# An antibody Fv against the charged helical face of a UPF0235 protein

This site asks a binder to satisfy both signs of charge at close quarters. Arginines and carboxylates alternate along a helix and its neighbouring loop, with hydrophobic side chains nearby, and any charge the antibody covers needs a partner to replace the water it loses. The target is UPF0235 protein A2W00_00375, from unclassified Candidatus Eisenbacteria.

Target sequence: MSARIAVRVHPGARRAGLQGWRDDGALRIAVAAPPEGGRANRALLELLSDVLGVRRSALTLVRGASARDKVVDVRGLEAAELRRRIAVALREQEGGASD

Starting Fv: VH: EVQLQQSGPELVQPGASVKISCKTSGYKWFLFSIHWVKQSHGKSLEWIGGIFLALGLTSYKQSFKDKATLTVDKSSSTAYMELNSLTSEDSAVYYCATLSRDYWGQGTLVTVSA VL: DILLTQSPAILSVSPGERVSFSCRASQSVSDYLHWFQQRINGSPRLLIEYATELVSGIPSRFSGSGSGTDFTLTINSVESEDIADYYCQQRFNYPLTFGSGTKLEIK

Predicted starting complex, target first:
Amino acid sequence: MSARIAVRVHPGARRAGLQGWRDDGALRIAVAAPPEGGRANRALLELLSDVLGVRRSALTLVRGASARDKVVDVRGLEAAELRRRIAVALREQEGGASD
Amino acid sequence: EVQLQQSGPELVQPGASVKISCKTSGYKWFLFSIHWVKQSHGKSLEWIGGIFLALGLTSYKQSFKDKATLTVDKSSSTAYMELNSLTSEDSAVYYCATLSRDYWGQGTLVTVSA
Amino acid sequence: DILLTQSPAILSVSPGERVSFSCRASQSVSDYLHWFQQRINGSPRLLIEYATELVSGIPSRFSGSGSGTDFTLTINSVESEDIADYYCQQRFNYPLTFGSGTKLEIK
Repeated sequence: MSARIAVRVHPGARRAGLQGWRDDGALRIAVAAPPEGGRANRALLELLSDVLGVRRSALTLVRGASARDKVVDVRGLEAAELRRRIAVALREQEGGASD
Repeated sequence: EVQLQQSGPELVQPGASVKISCKTSGYKWFLFSIHWVKQSHGKSLEWIGGIFLALGLTSYKQSFKDKATLTVDKSSSTAYMELNSLTSEDSAVYYCATLSRDYWGQGTLVTVSA
Repeated sequence: DILLTQSPAILSVSPGERVSFSCRASQSVSDYLHWFQQRINGSPRLLIEYATELVSGIPSRFSGSGSGTDFTLTINSVESEDIADYYCQQRFNYPLTFGSGTKLEIK
């Protein structure tokens, strides 16, 4: 089983992180890596691996390799669980993590 | 910048347990995973397991499943590794590190009655 | 488990020489292979990420090549400060694994 998530990537950011949902359902994500598609793509997938709690090999960029709007396939999660894990990460950010 | 500060060296007796801390500081630390690595004297690095800080989910190398327990205290931004039933083969330096491997703690020496 | 085999175990060279470190994976890790330096009494230090990408702040004499199963770290002109152990690591699949290391000695 797998699930897909639409993302909007902001490359070259000073700090990596989640930036919230867009109205169209895409998750906004900042990565520090420069905008060259391969570098930003790898940084995106590493961040998602940490956020979703999955091994790197479970993630595949299936659309948008050269675009800021991307679709990532996540093996081993159902869509509801994928969304739940994202929600946990967003709550931690919005809860004002003490750092 | 992310920093990982580990607890100090431990001298313990066989059969005891030890709990090593890894205090994380830096912007949005909870979006990372913390991985623990063992290095016995004169030997290579061995991955013990990792903890995904936001979710609290853990993954272990099979040989460490009954030896190590990884936890996180989100309120103090501190990850922990507890090693149980210590033997001389557990004597090593233990590191915590981020998934990127750009940030490593300074290491914690554990000596079992040596 | 993905086994990473590093060779040789020891490299002994003179300053200014070019050296290459080999890391071979038992199955493909794509480009999710990273190189670390560890000086005596130090924590590991990332040199090359994703097989070929030099980390910010690492001297340009270091470079990496390869993909899939065969990877090489190269120091174009060795300096005395490069005395260290060098490890490869894969982060493609769990368990995460390291190579056994290559010790670099300077004559």

The structures and all effects on binding are computed estimates, not measurements. Numbering is sequential along each chain, and residues without a heavy-chain or light-chain label belong to the target. Each variant is built on and compared with the reference, the best design so far.

## The central acids and their flanks

The first variant combines heavy-chain Lys28Thr and Leu99Asn with light-chain Tyr94Trp. The lysine hydrogen-bonds to Gln93, the leucine has no steady partner, and the tyrosine rests on Arg55. With these changes in place, predicted binding is stronger, and all three enter the reference. The threonine gives up Gln93, but the asparagine hydrogen-bonds to Asp50 and the larger indole covers Val54 as well as Arg55. Either gain could be responsible.

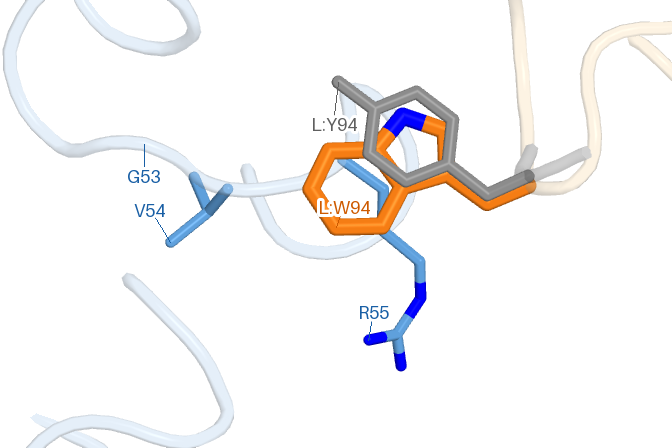
Light-chain Tyr94Trp beside Val54 and Arg55, with the old side chain gray, the new one orange and target residues blue. In every panel, a dashed line is a polar contact in that particular model; the discussion ignores those that don't recur across predictions.

Next come heavy-chain Leu55Ile and light-chain Glu53Thr and Phe92Tyr. The leucine sits against Leu52, Arg85 and Val88, the glutamate pairs with Arg39 and Arg42, and the phenylalanine lies on Ser57, bonding through its backbone. There is reason to expect neither stronger nor weaker binding, so the reference stays. The isoleucine and tyrosine reproduce the old contacts, and the threonine hydrogen-bonds to Arg42, perhaps partly replacing the salt bridges.

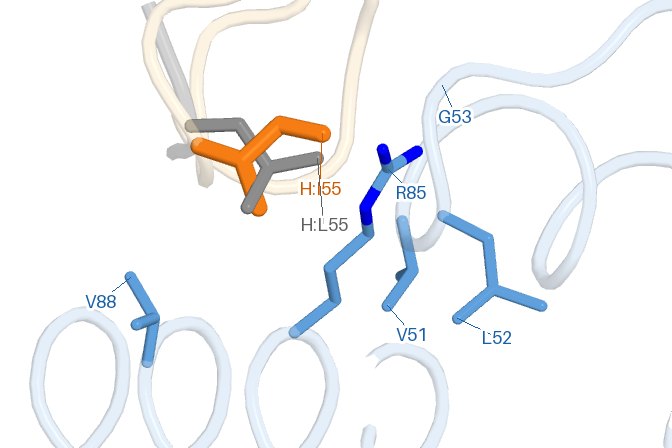
Heavy-chain Leu55Ile with Leu52, Arg85 and Val88.

Heavy-chain Leu31Thr and light-chain Tyr32Lys replace a leucine touching Gly17 and Leu47 and a tyrosine that packs against and hydrogen-bonds to Arg56. In silico, affinity declines sharply. The variant finds no reliable docking position, so its contacts cannot be read. Lost hydrophobic bulk and a positive charge beside Arg56 are both plausible causes.

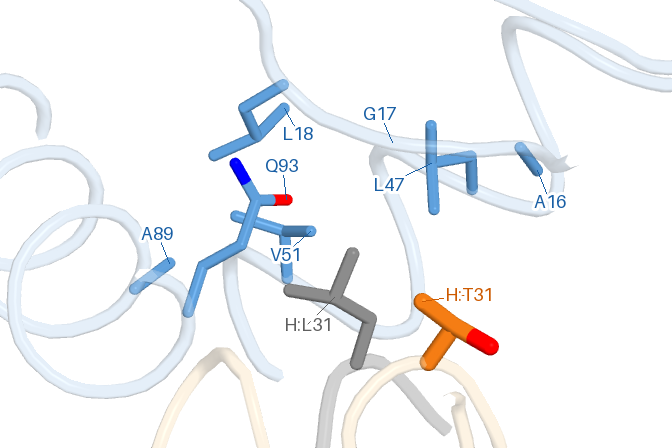
Heavy-chain Leu31Thr, overlaid on the earlier design's pose, near Gly17 and Leu47.

Heavy-chain Phe30Val shrinks a ring lying on Glu92, Gln93 and Gly96, while light-chain Tyr50Lys replaces one lying on Arg42 and Glu46. Upon these changes, the complex is predicted to form more readily, and this becomes the reference. The valine keeps Glu92 and Gln93, and the lysine stays against Arg42 while forming a salt bridge with Glu46. That pairing may help, as may new hydrogen bonds elsewhere, including one from heavy-chain Ser100 to Asp50.

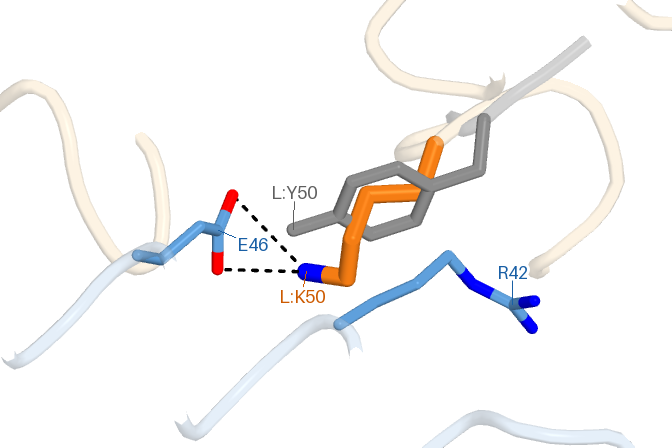
Light-chain Tyr50Lys with Arg42 and Glu46.

## The hydrophobic patch and the arginine-rich edge

Heavy-chain Leu55Ile, at the Leu52 and Val88 patch, now joins light-chain Lys50Tyr and Asn93Asp. The lysine pairs with Glu46, and the asparagine hydrogen-bonds to Arg55 and Ser57. Incorporating these changes should leave affinity about level, and none is kept. The isoleucine loses Leu52 and the tyrosine offers Glu46 only a hydrogen bond, but the aspartate gains a salt bridge to Arg55, so the effects may cancel.

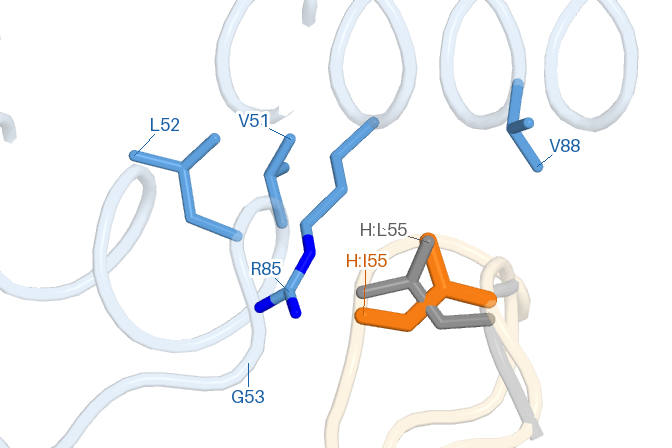
Heavy-chain Leu55Ile near Leu52, Gly53 and Val88.

Heavy-chain Leu55Ile is then paired with light-chain Phe92Tyr. The leucine still touches Leu52, Arg85 and Val88, and the phenylalanine now engages both Arg56 and Ser57. With this pair in place, modelled binding is weaker. The isoleucine again misses Leu52, the tyrosine loses Arg56, and light-chain contacts with Arg42 thin out. Both changes appeared in an earlier neutral variant, so their cost seems to depend on context.

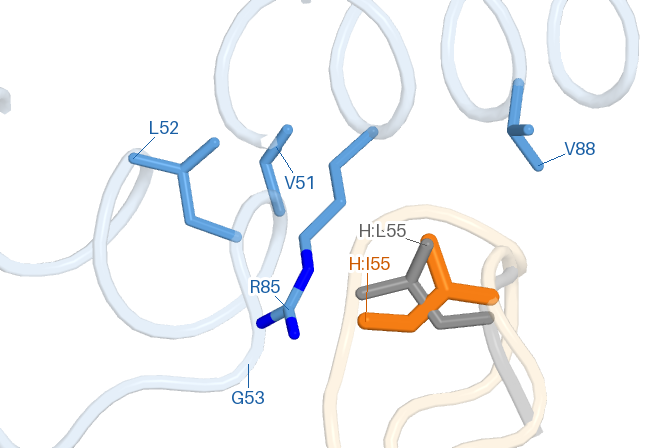
Heavy-chain Leu55Ile with Val51, Leu52, Arg85 and Val88.

Heavy-chain Phe32His comes with light-chain Tyr32Asp and Lys50Tyr. The phenylalanine only grazes Asp50, the tyrosine packs against and hydrogen-bonds to Arg42 and Arg56, and the lysine pairs with Glu46. There is reason to expect stronger binding, and all three pass into the reference. The contacts do not explain this: the histidine and aspartate hardly reach the target, and the restored tyrosine simply rests on Arg42. An acid may suit the surrounding arginines at longer range, which would fit the poor prediction for the variant with lysine there.

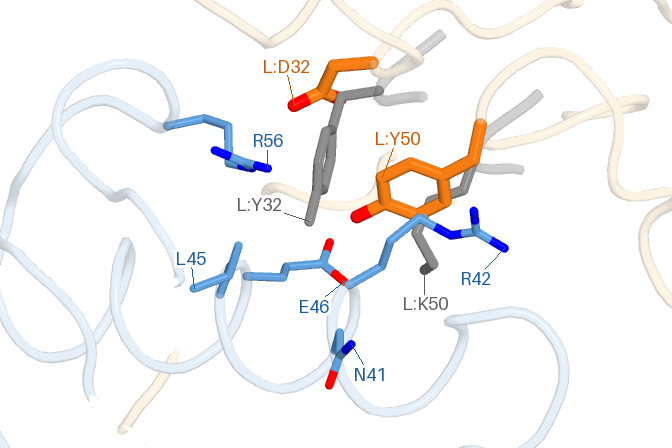
Light-chain Tyr32Asp and Lys50Tyr near Arg42, Glu46 and Arg56.

Heavy-chain Asn99Arg and light-chain Glu53Tyr and Trp94Ala alter, respectively, a hydrogen bond to Asp50, salt bridges to Arg39 and Arg42, and the cover over Val54 and Arg55. In silico, affinity falls below the reference. The arginine pairs with Glu46 but loses the Asp50 hydrogen bond, the tyrosine merely leans on Arg39, and the alanine scarcely reaches Arg55. The new ion pair apparently cannot repay those losses.

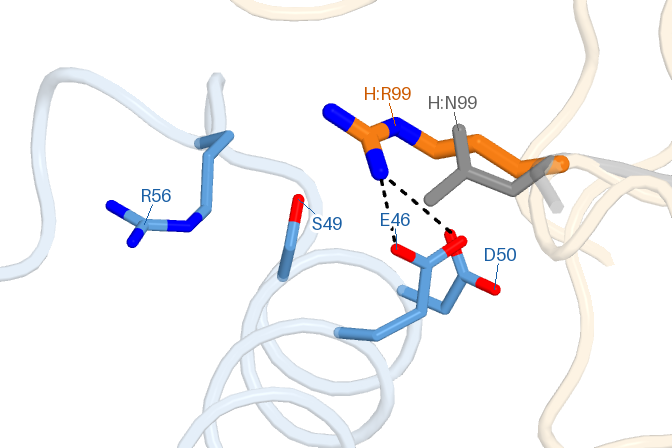
Heavy-chain Asn99Arg with Glu46 and Asp50.

Light-chain Glu53Trp, Phe92Ile and Asn93His replace the partner of Arg39 and Arg42, the ring on Arg56 and Ser57, and the amide bonding to Arg55 and Ser57. Upon these changes, the modelled complex forms about as readily, and the reference stands. The tryptophan spreads over Gly38, Arg39 and Arg42, the isoleucine keeps the ring's contacts, and the histidine only brushes Ser57. Added packing may offset the lost polar bonds.

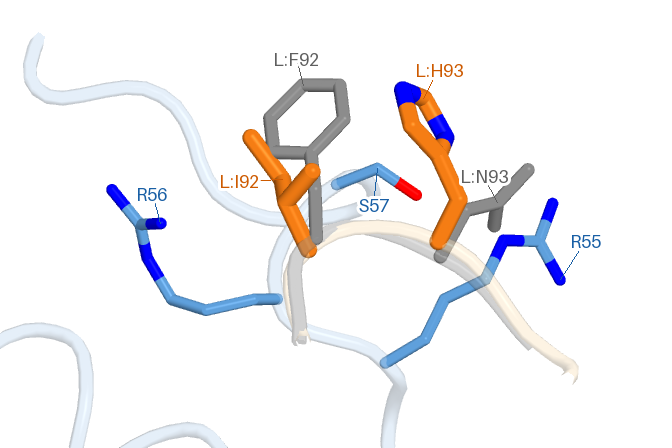
Light-chain Phe92Ile and Asn93His along Arg55, Arg56 and Ser57.

## The heavy-chain loops and their neighbours

Heavy-chain Tyr27Leu and Leu55Phe accompany light-chain Phe92Ile. The old residues lie on Arg15, on the Leu52 patch, and on Arg56 and Ser57, respectively. Incorporating the three is predicted to reduce affinity. The new leucine has no steady partner, the phenylalanine misses Leu52, and the isoleucine loses Arg56. Heavy-chain Thr28, which by now bonds to the Ala16 backbone and touches Gln93, loses both. As the light-chain change was tolerated earlier, the heavy-chain pair is the likelier cause.

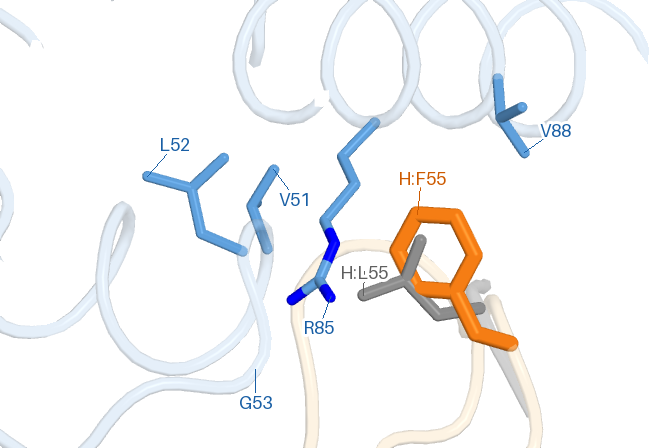
Heavy-chain Leu55Phe with Leu52, Arg85 and Val88.

Heavy-chain Tyr27Val and Ser33Gln replace the ring on Arg15 and a hydroxyl bonded to Asp50. With both in place, predicted binding is much weaker. The valine loses Arg15, although the glutamine still bonds to Asp50. Its extra length may push the loop out of register, since contacts shift at heavy-chain positions 28, 30 and 31.

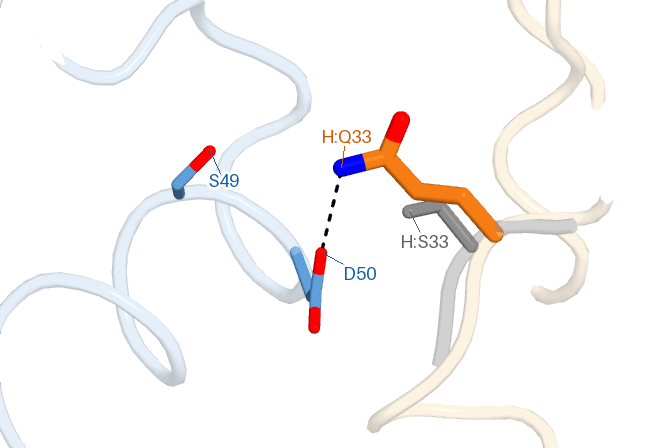
Heavy-chain Ser33Gln beside Ser49 and Asp50.

Heavy-chain Thr28Leu and Leu31Phe come with light-chain Asn93Arg. The threonine bonds to Ala16, the leucine nestles among Gly17, Val51, Ala89 and Gln93, and the asparagine bonds to Arg55 and Ser57. There is reason to expect far weaker binding. The new leucine cannot make the threonine's hydrogen bond, the phenylalanine shifts toward Leu18 and Leu47, and the arginine brings positive charge close to Arg55. Repulsion is a likely contributor, though it is not isolated.

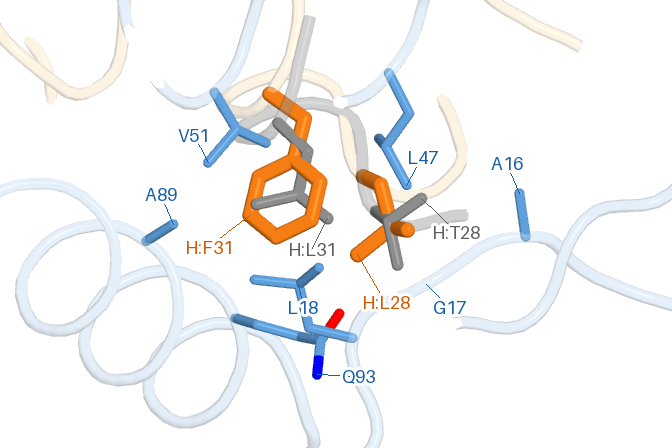
Heavy-chain Leu31Phe and Thr28Leu among Ala16, Leu18, Leu47, Val51 and Gln93.

Heavy-chain Ser100Tyr enlarges a residue that just brushes Glu46, while light-chain Glu53Thr and Asn93Asp revisit the partners of Arg39 and Arg42 and of Arg55 and Ser57. In silico, affinity is on par with the reference, which is retained. The tyrosine lies across Glu46, Ser49 and Asp50, the threonine bonds to Arg42, and the aspartate pairs with Arg55. These gains may be spent covering the lost glutamate salt bridges and the lost hydrogen bonds of heavy-chain Thr28 and Asn99.

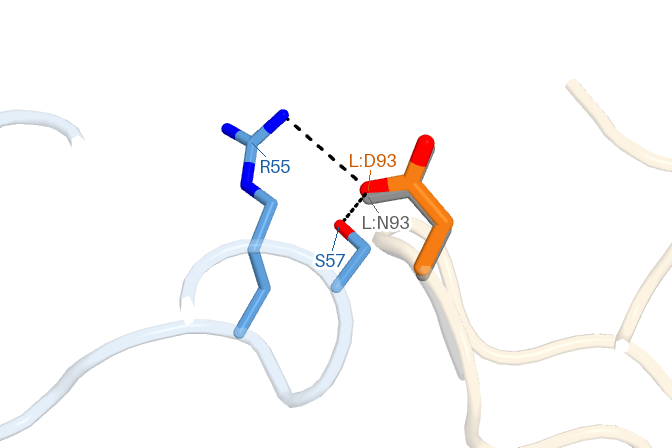
Light-chain Asn93Asp with Arg55 and Ser57.

Heavy-chain Trp29Tyr and Leu55Met replace an indole bonded to the Gly96 backbone and the leucine on Leu52, Arg85 and Val88. Upon these changes, the complex is expected to form less readily. The tyrosine finds no steady partner and the methionine misses Leu52. Both keep the general character of the original, which suggests that exact shape matters here.

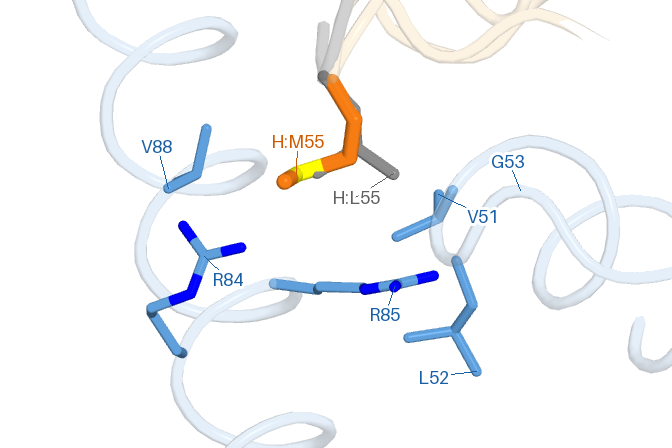
Heavy-chain Leu55Met with Leu52, Arg85 and Val88.

Heavy-chain Tyr27Leu, Phe52Thr and Leu55Ile alter the contacts with Arg15, with Asp50 and Gly53, and with the Leu52 patch. Incorporating them is predicted to lower affinity. The new leucine trades Arg15 for a backbone hydrogen bond to the target's terminal Asp99, the threonine hardly reaches the ring's former partners, and the isoleucine misses Leu52. Thinner packing is the likely cost.

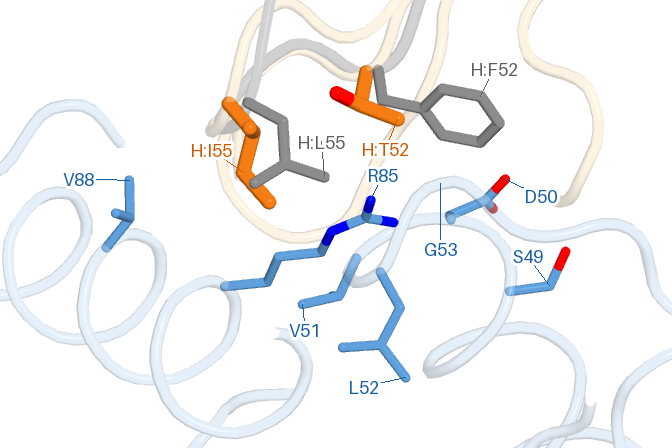
Heavy-chain Leu55Ile and Phe52Thr near Asp50, Leu52, Gly53 and Val88.

Heavy-chain Phe52Met, Leu55Val and Ser100Asn act on the ring over Asp50 and Gly53, the leucine on the Leu52 patch, and the serine near Glu46. With these in place, modelled binding is far weaker. The methionine keeps the ring's partners, the valine falls short of Leu52, and the asparagine remains peripheral. Heavy-chain Thr28 also loses Ala16, but the contacts do not account for so large a drop.

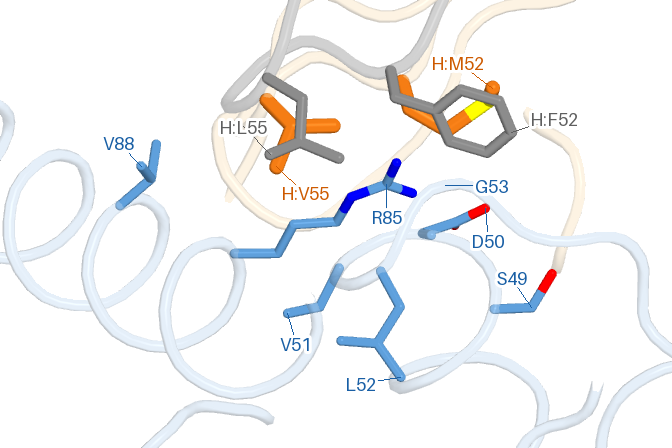
Heavy-chain Leu55Val and Phe52Met near Asp50, Leu52, Gly53 and Val88.

Heavy-chain Gly26Gln and Ser33Gly replace a glycine that grazes Ser98 and the serine bonded to Asp50. There is reason to expect much weaker binding. The glutamine makes no steady contact, and the new glycine has no hydroxyl to offer Asp50. Moving a glycine may also alter the loop's backbone preferences.

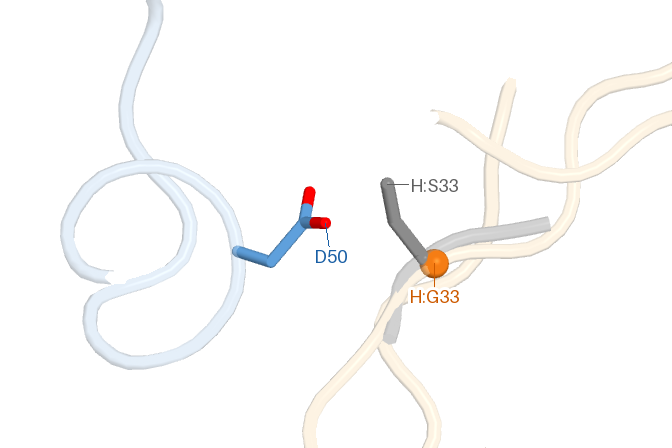
Heavy-chain Ser33Gly beside Asp50.

Heavy-chain Leu31Asn and Asn99Trp replace the leucine among Gly17, Val51, Ala89 and Gln93 and the amide bonded to Asp50. In silico, affinity declines. The new asparagine keeps Val51 and bonds to Gln93 but loses Gly17 and Ala89, while the tryptophan abandons Asp50 and only skims Glu46. The pair probably leaves a greasy recess underfilled and an acid short of a partner.

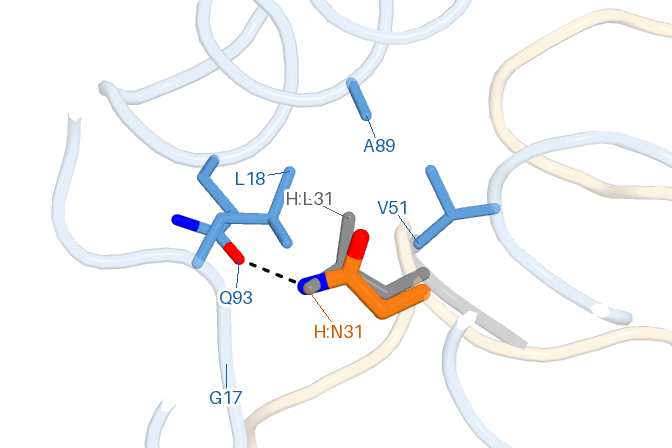
Heavy-chain Leu31Asn among Gly17, Val51, Ala89 and Gln93.

## What this surface asks of a binder

The best design is the seventh variant, with a confidently modelled interface and far stronger predicted binding than the start. It carries heavy-chain Lys28Thr, Phe30Val, Phe32His and Leu99Asn, and light-chain Tyr32Asp and Tyr94Trp.

Final Fv: VH: EVQLQQSGPELVQPGASVKISCKTSGYTWVLHSIHWVKQSHGKSLEWIGGIFLALGLTSYKQSFKDKATLTVDKSSSTAYMELNSLTSEDSAVYYCATNSRDYWGQGTLVTVSA VL: DILLTQSPAILSVSPGERVSFSCRASQSVSDDLHWFQQRINGSPRLLIEYATELVSGIPSRFSGSGSGTDFTLTINSVESEDIADYYCQQRFNWPLTFGSGTKLEIK

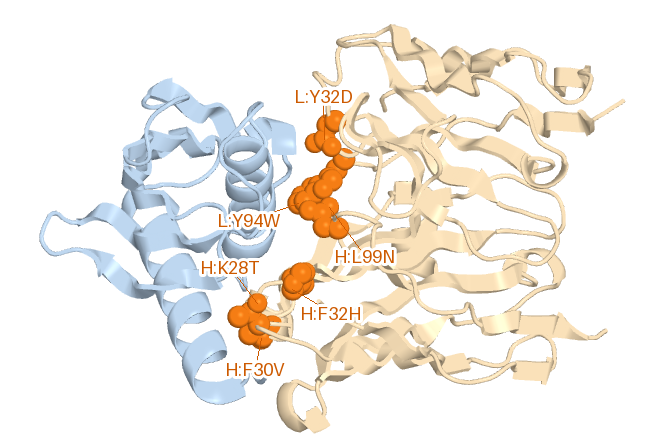
The final complex, with the target pale blue, the binder pale orange and side chains that differ from the start as orange spheres.

Since changes always came in groups, preferences at single positions remain inferences. The predictions favor compact hydrogen-bond donors around Asp50, namely heavy-chain Ser33 and Asn99, with heavy-chain Phe52 packed alongside. They favor leucine at heavy-chain 31, against Val51 and Ala89, and at heavy-chain 55, against Leu52 and Val88, where isoleucine is only sometimes tolerated. Heavy-chain Tyr27, Thr28 and Trp29 appear to secure the rim at Arg15, Ala16 and Gly96.

Light-chain Arg91 pairs with Glu46, and heavy-chain Lys74 with Glu92. Facing the target's arginines, the predictions favor acidic or neutral residues: light-chain Asp31, Asp32 and Glu53, with light-chain Trp94 covering Val54 and Arg55. Light-chain 53 and 92 accept some variety, the latter probably because it bonds to Ser57 through its backbone.

The predictions argue against positive charge at light-chain 32 or 93, against resizing heavy-chain 33, against large side chains at heavy-chain 99, and against trading the heavy chain's fitted leucines and rings for smaller or polar residues at positions 27, 31, 52 and 55.